# An antibody Fv against a DUF982 domain-containing protein

The binder covers a mostly helical surface of a DUF982 domain-containing protein, where small and hydrophobic side chains lie among charged ones, bordered by loops. All structures and binding changes here are computed, and none has been measured in the lab.

Target: MLITHGISNHRILGADELAFLCQAFDAACLVNGDPSADAEVMAKAIIVTYERGVTNEKELVEGAILSASARRVDM

Starting Fv: VH: EVQLVESGGGLVKPGGSLRLSCAASGFTFDNYEDHWVRQAPGKGLEWVSSIYSRSGSTYYADSVKGRFTISRDNSGNSLFLQMNSLRVEDTAVYYCAREPLGGGSENIVNGLENWGQGTLVTVSS VL: QSVLTQTPSASGTPGQRVTISCSGSRSNIGIQQVYWFQQFPGAAPQLLIYRNDERPSGVPARFSGSKSDTSASLAISGLRSEDEAHYYCAAFDLILEGWVFGGGTKVTVL

Computed backbone of the complex, before any changes:
């Protein structure tokens, strides 16, 4: 249920969509290597990127990792 | 033949409220993001809020969070911006725009080429 | 202050090349596509460039866009008097979860 907190005032995504986004989130956490520190940033990035029409898992994962990296650099 | 038309602007005192409307017609795509963008007199463009057609998710600039509410009807023919607790710095021309999502390049162009002409909101004592 | 940084003005004589810069960060231009808008006085903005470097139908080839790292550029080759306008860059910002604009560049044709 990590991703459901990234969805604000909206309709609930379907079960297949949620499963896919959870799969992308899990993959991003494996690649990132520090999932608890960046989990919220990556989850939000995956959800909004998907809402913007990106349906490719690799691209969702790349965006999440880049968002986590971009946040750390902006510190 | 795509068209966006804003309405509902006017003069209001600080602390007041206004509701803006945007009438949309001629669009053929069903996955899109609707935006409100504003421009203070003599200043640049500032994104205000967005709503996504499929998820219904709403997003706001920090400057308007808690005061403004974006919404739309189920048909996607009307977009609204409820503006509460208005401040002098909210004075601007307000534009609506529609960005197609997941479509081809021609859909992107049709959406973004057709901003509305804007509606003026003046917040003054 | 705008999130994306543009120089406030640029100028040239007819026929010259003018380049407008737009500087952002990794969360916007670094990982997202750049859009450019042209705005004449009293009018709504109009799309000029989308997806970094693509032109809509009807936009002359003398307008071109590019992006490198966290910066983007708009070039106007063969500058004409009708190009005198304000130009804005924009991108989605994945951390802010919203759009960010440059402050605009006024192009003057001398």
């Amino acid at each position: 249920m990590l991703i459901t907190h990234g969805i604000s005032n909206h309709r609930i995504l379907g079960a297949d969509e949620l499963a896919f986004l959870c799969q992308a989130f899990d993959a991003a956490c494996l690649v990132n290597g520090d999932p608890s520190a960046d989990a919220e940033v990556m989850a939000k990035a995956i959800i909004v990127t998907y809402e913007r029409g990106v349906t490719n898992e690799k691209e969702l994962v790349e965006g999440a990792i880049l968002s986590a990296s971009a946040r750390r650099v902006d510190m | 033949e795509v068209q966006l038309v804003e309405s509902g602007g006017g003069l209001v005192k600080p602390g007041g409220s206004l509701r803006l409307s945007c009438a949309a017609s001629g669009f053929t795509f069903d996955n899109y993001e609707d935006h409100w963008v504003r421009q203070a007199p003599g200043k640049g463009l500032e994104w205000v809020s967005s709503i996504y057609s499929r998820s219904g998710s709403t997003y706001y600039a920090d400057s308007v969070k808690g005061r403004f509410t974006i919404s739309r009807d189920n048909s996607g023919n009307s977009l609204f911006l409820q503006m509460n607790s208005l401040r002098v710095e909210d004075t601007a021309v307000y534009y609506c725009a529609r960005e197609p999502l997941g479509g081809g390049s021609e859909n992107i162009v049709n959406g973004l080429e057709n901003w509305g002409q804007g509606t003026l909101v003046t917040v003054s004592s | 202050q705008s999130v994306l940084t543009q120089t406030p003005s640029a100028s040239g004589t007819p026929g010259q090349r003018v380049t407008i810069s737009c500087s952002g960060s990794r969360s916007n231009i670094g990982i997202q596509q750049v859009y450019w808008f042209q705005q004449f006085p009293g009018a709504a903005p109009q799309l000029l460039i989308y997806r970094n470097d693509e032109r809509p139908s009807g936009v002359p080839a003398r307008f071109s866009g590019s992006k490198s790292d966290t910066s983007a550029s708009l070039a106007i080759s063969g500058l004409r008097s009708e190009d005198e306008a304000h130009y804005y860059c924009a991108a989605f910002d994945l951390i802010l979860e919203g759009w960010v604009f440059g402050g605009g560049t006024k192009v003057t044709v001398l």

Binder residues carry H: (heavy chain) or L: (light chain), and target residues have no prefix. Numbering is sequential along each chain. At the start, H:Glu33 and H:Glu99 form salt bridges with Arg52, while the light chain rests against the helices. Each mutant is built on and compared with the current lead, initially this Fv.

## The light chain on the helical face

The first mutant combines L:I31F and L:L94Y, where L:Ile31 touches Leu66 and L:Leu94 sits against Ala45 and Gly63. Introduced into the binder, the pair gives a predicted affinity that is severely compromised. No reliable pose emerges. Aromatic rings may be too bulky here, though neither mutation can be singled out.

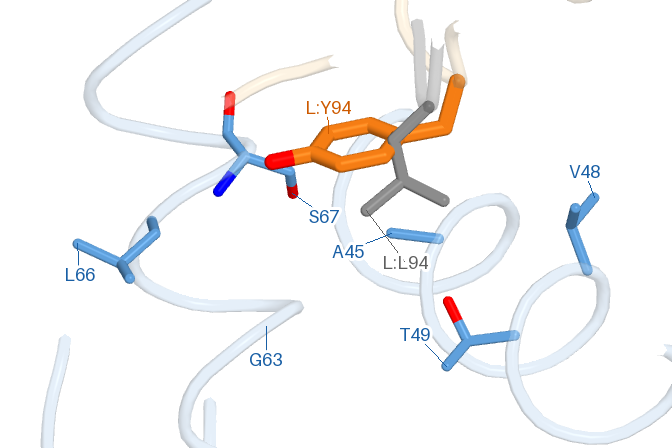
L:L94Y near Ala45, Gly63 and Leu66, with the old side chain gray, the new one orange and target residues blue. Only one of the repeated predictions is pictured each time, with dashes for its possible hydrogen bonds; the text goes by what most predictions agree on, which may be fewer bonds.

L:L94Y appears again with L:I31Q and H:G102Y, the last replacing a CDR-H3 glycine that has no stable target contact. Bottom line on this trio: much poorer predicted binding. The placement is again uncertain, so contacts offer no explanation, but the shared tyrosine at L:94 is a suspect.

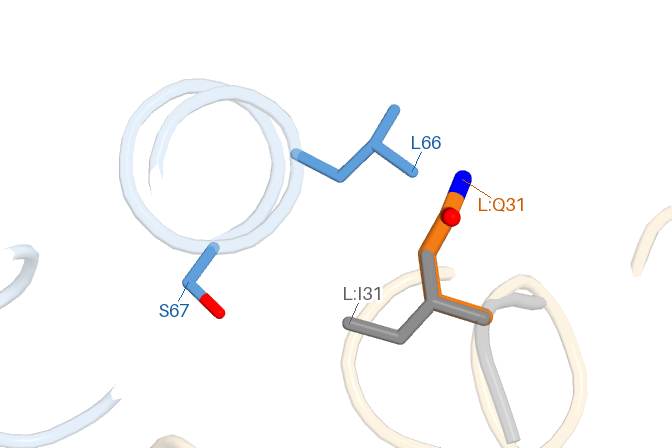
L:I31Q beside Leu66 and Ser67, with the mutant laid onto the earlier design's pose.

Next come H:G102Q, L:L94F and L:E97L, where L:Glu97 only grazes Lys44. The combination probably impairs binding, going by the prediction. H:Gln102 makes a backbone hydrogen bond with Glu51, L:Leu97 leans on Lys44, and L:Arg26 pairs with Glu62. L:Phe94 touches Gly63 and Leu66 but leaves Ala45, suggesting that a ring fits the leucine's site poorly.

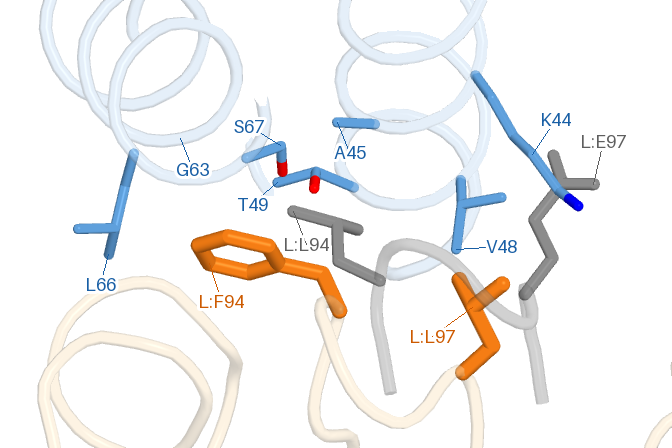
L:L94F and L:E97L with Lys44, Ala45, Gly63 and Leu66.

L:F92E, paired with L:L94Y, replaces a CDR-L3 ring lying against Val48 and Arg52. Honestly, this mutant looks like a big step backward in the model. It yields no trustworthy pose, like the other mutants containing L:Tyr94, so the glutamate's own effect is unclear.

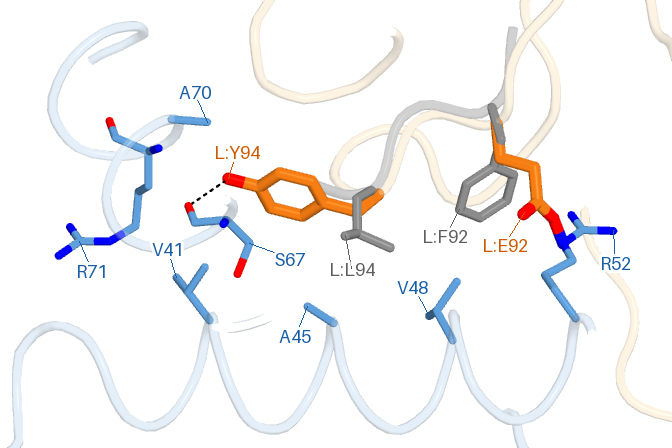
L:L94Y and L:F92E near Ala45, Val48 and Arg52.

L:F92N changes that same ring alone. Predicted binding to the target after L:F92N: reduced. The asparagine still meets Arg52 but loses Val48, and a small polar group likely covers this surface less well than phenylalanine. The starting Fv remains the current lead.

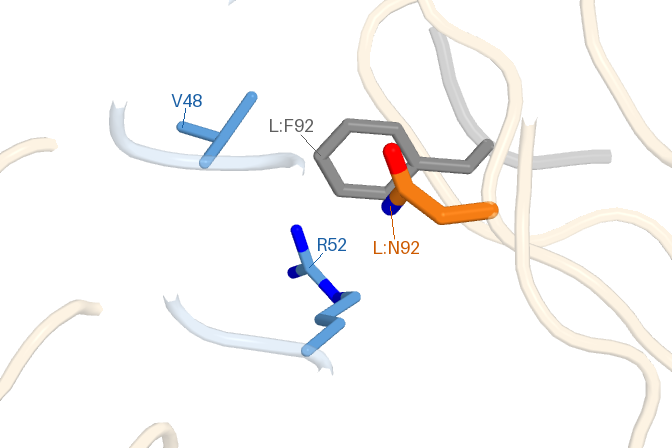
L:F92N beside Val48 and Arg52.

## Around Glu51, Arg52 and Glu62

H:Y52K replaces a CDR-H2 tyrosine that lies against the target's Arg52 and hydrogen-bonds to it. Introduced into the binder, H:Y52K gives a computed affinity that is improved, and it becomes the current lead. The lysine forms a salt bridge with Glu51, which plausibly helps offset its closeness to the positive Arg52. Elsewhere, H:Asn110 bonds to the Arg52 backbone and L:Arg26 pairs with Glu62.

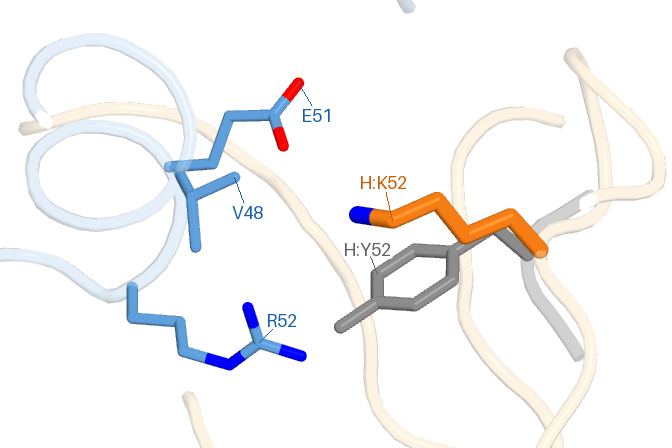
H:Y52K with Glu51 and Arg52, with the old binder laid onto the new pose.

The following mutant carries H:T28G, L:I31M and L:W99R. H:Thr28 has no lasting contact, L:Ile31 now rests on Glu62, and L:Trp99 brushes Arg52. Bottom line on these mutations: far poorer modelled binding. L:Met31 reaches Glu62 and Gly63, but L:Arg99 puts positive charge beside Arg52, which loses its contacts with H:Glu99, H:Leu101 and H:Asn110. Repulsion is a likely contributor.

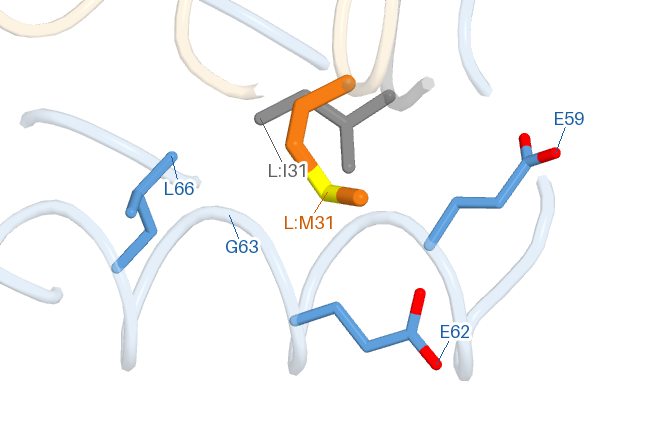
L:I31M near Glu62 and Gly63.

H:P100E alters a CDR-H3 proline with no steady contact, while L:I31V shortens the side chain on Glu62. By the prediction, the pair probably improves binding, and both mutations enter the current lead. L:Val31 touches Glu62 and Gly63, and H:Glu100 stays free of the target. The H:Lys52 salt bridge and H:Asn110 hydrogen bond disappear, so the contacts do not readily explain the gain.

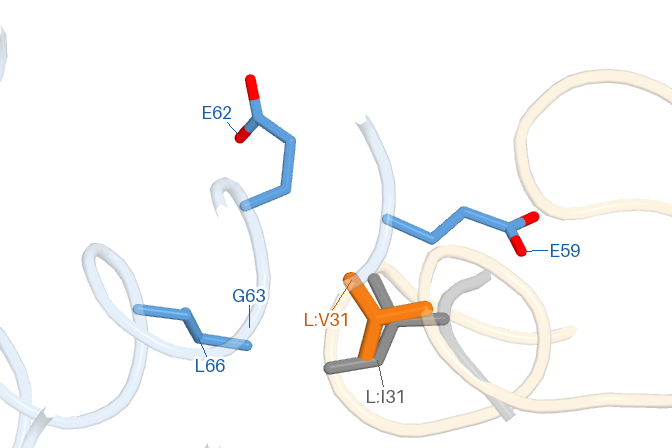
L:I31V near Glu62 and Gly63.

H:N110Y, L:Q33L and L:E54K arrive together. H:Asn110 lies against Arg52 and Gly53, L:Gln33 bonds to the Gly53 backbone and touches Val54, and L:Glu54 has no regular partner. Honestly, the mutant looks like an improvement in predicted binding, and it becomes the current lead with all three mutations.

H:Tyr110 spans Glu51, Arg52 and Gly53, L:Leu33 covers Gly53 and Val54, and L:Lys54 makes no stable contact. L:Arg51 now bonds to the Gly53 backbone, and H:Lys52 regains Glu51. Fuller coverage of this helix end and loop may be the reason, though the credit cannot be divided.

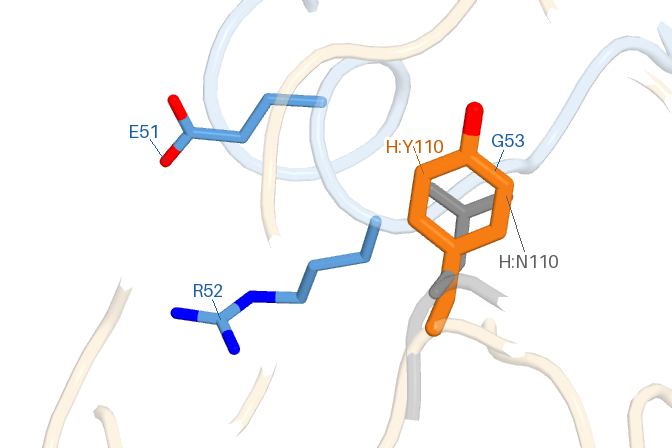
H:N110Y with Glu51, Arg52 and Gly53.

## The flanks, from Asn9 to Glu62

H:N31D, H:E99A and L:V31K replace, respectively, a residue skimming His10, a salt-bridge partner of Arg52, and the valine on Glu62 and Gly63. Predicted binding after these mutations: sharply reduced. H:Asp31 pairs with Arg11, and L:Lys31 with Glu59 and Glu62. However, H:Ala99 leaves Arg52, as does H:Leu101, while H:Gly103 loses its backbone bond to Glu51 and L:Arg26 loses Glu62. New charge pairs at the edges apparently cannot repay losses at the centre.

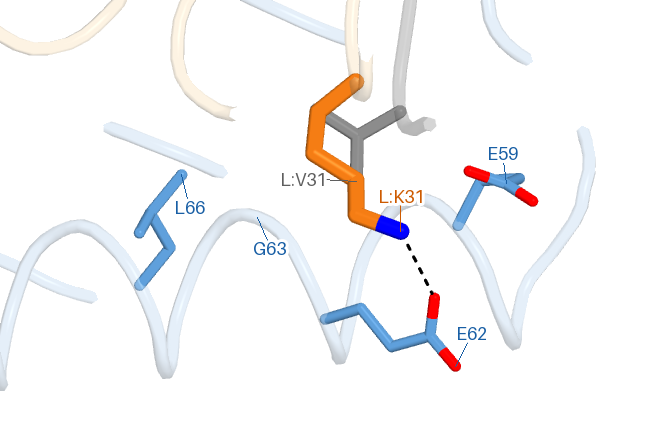
L:V31K with Glu59 and Glu62.

L:V31K is next combined with H:R54G and L:Q32F. H:Arg54 bonds to the Asn9 backbone and lies against His10, and L:Gln32 hydrogen-bonds to Thr49. Introduced into the binder, the set gives an expected affinity that is compromised. H:Gly54 hardly reaches Asn9, and L:Phe32 contacts Thr49 and Arg52 without the hydrogen bond. L:Lys31 again pairs with Glu62 as L:Arg26 lets go, so it may merely substitute for an existing interaction.

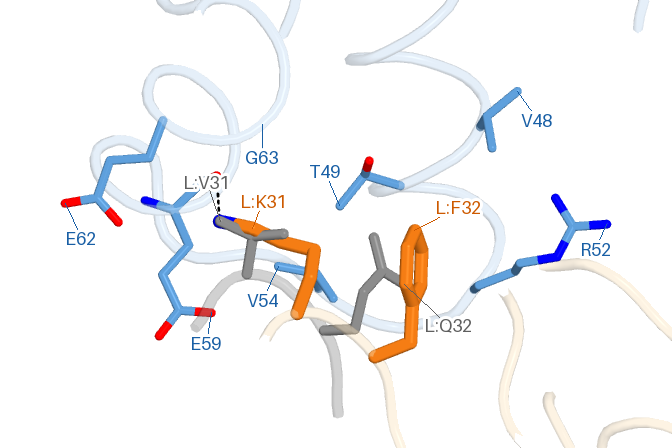
L:V31K and L:Q32F with Thr49, Arg52, Glu59 and Glu62.

## The loops surrounding Arg52

L:Y35D and L:F92V remove a tyrosine at the fringe of Arg52 and the phenylalanine resting against it. Bottom line on the pair: poorer computed binding. L:Asp35 finds no stable partner. L:Val92 keeps Arg52, but H:Leu101 loses it and L:Leu94 loses Val48, so smaller side chains may loosen the neighbouring packing.

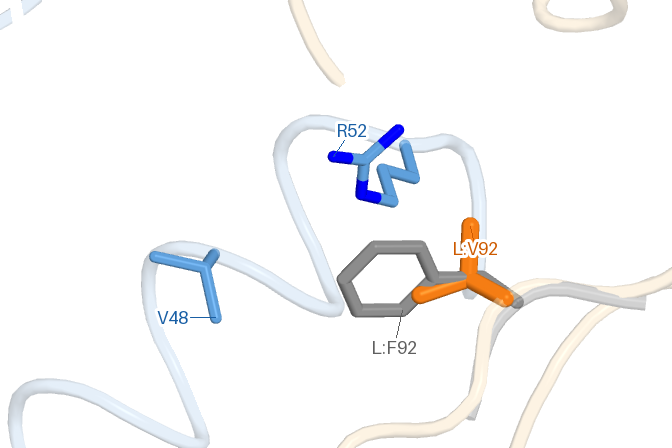
L:F92V beside Val48 and Arg52.

H:K52R exchanges the lysine that pairs with Glu51 and sits near the target's Arg52. It probably makes no real difference to predicted binding, and the current lead keeps lysine. The arginine retains the Glu51 salt bridge, suggesting that either long, positive side chain serves.

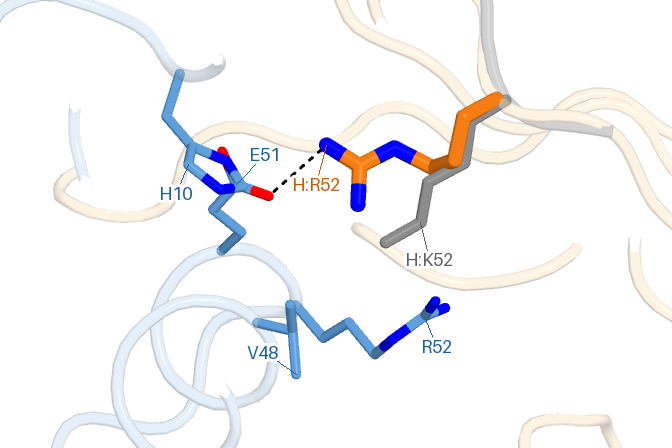
H:K52R with the target's Glu51 and Arg52.

H:R54H, H:L101I and L:S27N alter the arginine on Asn9 and His10, the leucine on Glu51 and Arg52, and a serine just reaching Leu66. Honestly, the mutant looks like a wash in the model, and it is not carried forward. H:His54 touches and hydrogen-bonds to His10, H:Ile101 keeps only Glu51, and L:Asn27 stays marginal. L:Phe92 regains Val48, so small gains and losses may cancel.

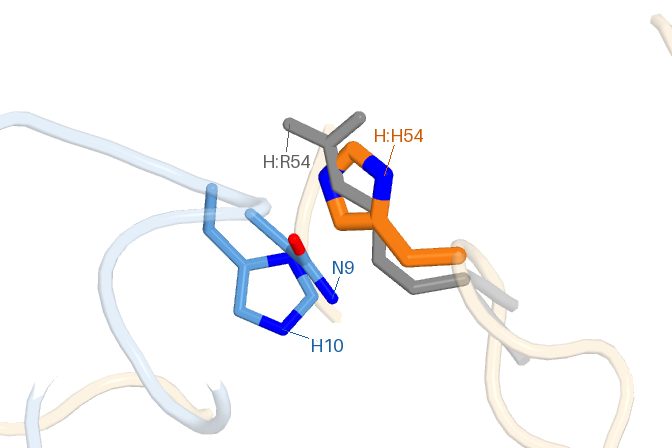
H:R54H beside Asn9 and His10.

H:E33K, H:G102S and L:S27A change a salt-bridge partner of Arg52, a glycine now bonded backbone to backbone with Glu51, and the serine near Leu66. Binding to the target after these mutations: reduced, as predicted by the model. H:Lys33 faces Arg52 with like charge, H:Ser102 only brushes Arg11 and Glu51, and L:Ala27 remains peripheral. Both the charge reversal and the lost backbone bond could contribute.

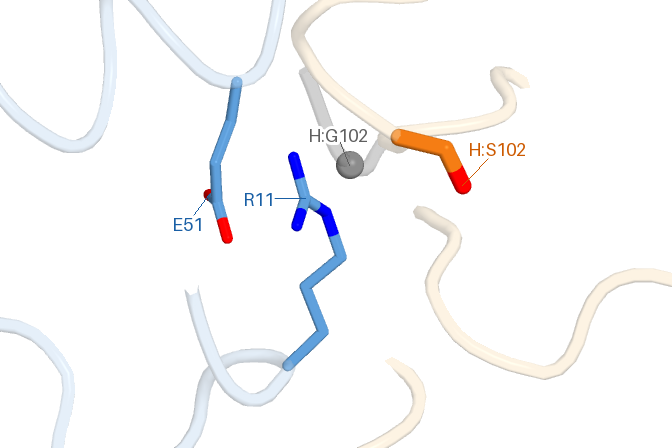
H:G102S near Arg11 and Glu51.

L:F92D alone swaps the ring against Arg52 for a short acid. Introduced into the binder, it gives a predicted affinity that is badly compromised. Despite the opposite charges, aspartate forms no salt bridge and scarcely reaches Val48 or Arg52. The pose shifts, with H:Leu101 leaving Arg52 and H:Gly103 losing its bond to Glu51. As with asparagine, the missing ring is the likely problem.

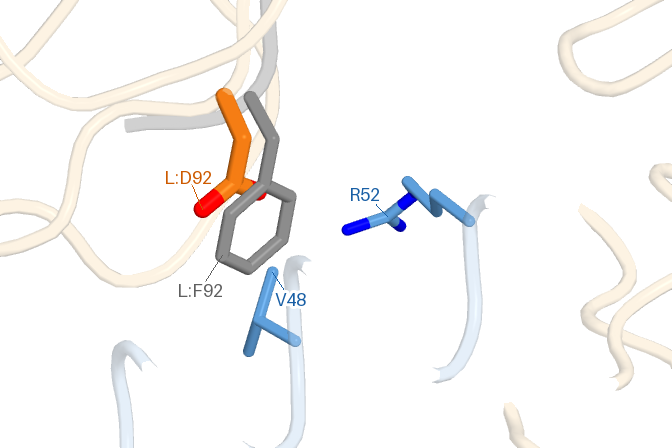
L:F92D beside Val48 and Arg52, with the old binder laid onto the new pose.

L:F92I replaces the same ring, while L:E97D shortens a glutamate now paired with Lys44. Bottom line on this pair: much poorer predicted binding. L:Ile92 contacts Val48 and Arg52, and L:Asp97 keeps the salt bridge, yet the pose moves. H:Gly103 loses its Glu51 bond, and L:Arg26 slides from Glu62 and Leu66 to Ala70 and Val73. Shorter side chains may keep their partners only by displacing the Fv.

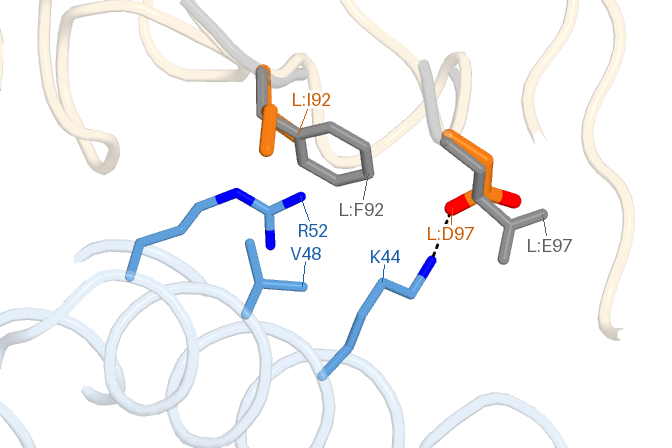
L:F92I and L:E97D with Lys44, Val48 and Arg52, with the old binder laid onto the new pose.

## The whole interface

The best design carries H:Y52K, H:P100E, H:N110Y, L:I31V, L:Q33L and L:E54K. It is predicted to bind far better than the starting Fv, with a confidently modelled interface.

Final Fv: VH: EVQLVESGGGLVKPGGSLRLSCAASGFTFDNYEDHWVRQAPGKGLEWVSSIKSRSGSTYYADSVKGRFTISRDNSGNSLFLQMNSLRVEDTAVYYCAREELGGGSENIVYGLENWGQGTLVTVSS VL: QSVLTQTPSASGTPGQRVTISCSGSRSNIGVQLVYWFQQFPGAAPQLLIYRNDKRPSGVPARFSGSKSDTSASLAISGLRSEDEAHYYCAAFDLILEGWVFGGGTKVTVL

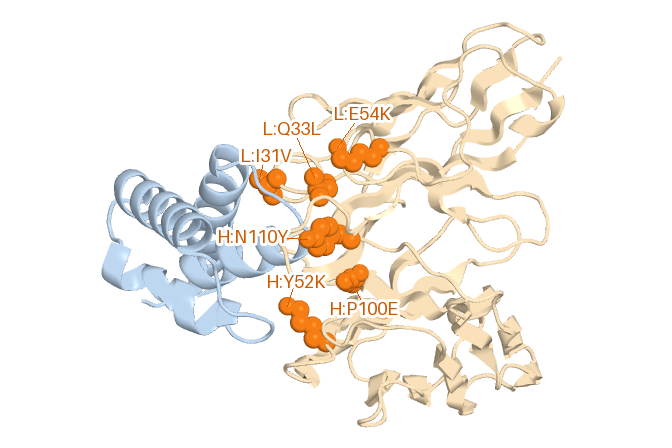
The final complex, with the target pale blue, the binder pale orange and side chains that differ from the start as orange spheres.

The predictions favor a binder built around Glu51 and Arg52. Arg52 takes acidic partners at H:33 and H:99, with L:Phe92, H:Leu101 and H:Tyr110 packed around it. Glu51 suits lysine or arginine at H:52 and backbone bonds from the glycines at H:102 and H:103.

Along the helices and adjoining loop, the favored design uses aliphatic side chains: L:Leu94 on Ala45, Val48 and Gly63, L:Ile95 on Leu66 and Ala70, L:Val31 on Glu62 and Gly63, and L:Leu33 on Gly53 and Val54. Its polar contacts include L:Glu97 with Lys44, L:Arg26 with Glu62, and L:Gln32 with Thr49.

The clearest thing to avoid is replacing L:Phe92 with a small polar or acidic residue. Evidence from combined mutations also argues against aliphatic residues at L:92, aromatics at L:94, lysine at L:31, removing the acids that hold Arg52, and adding positive charge beside Arg52 without an acidic partner.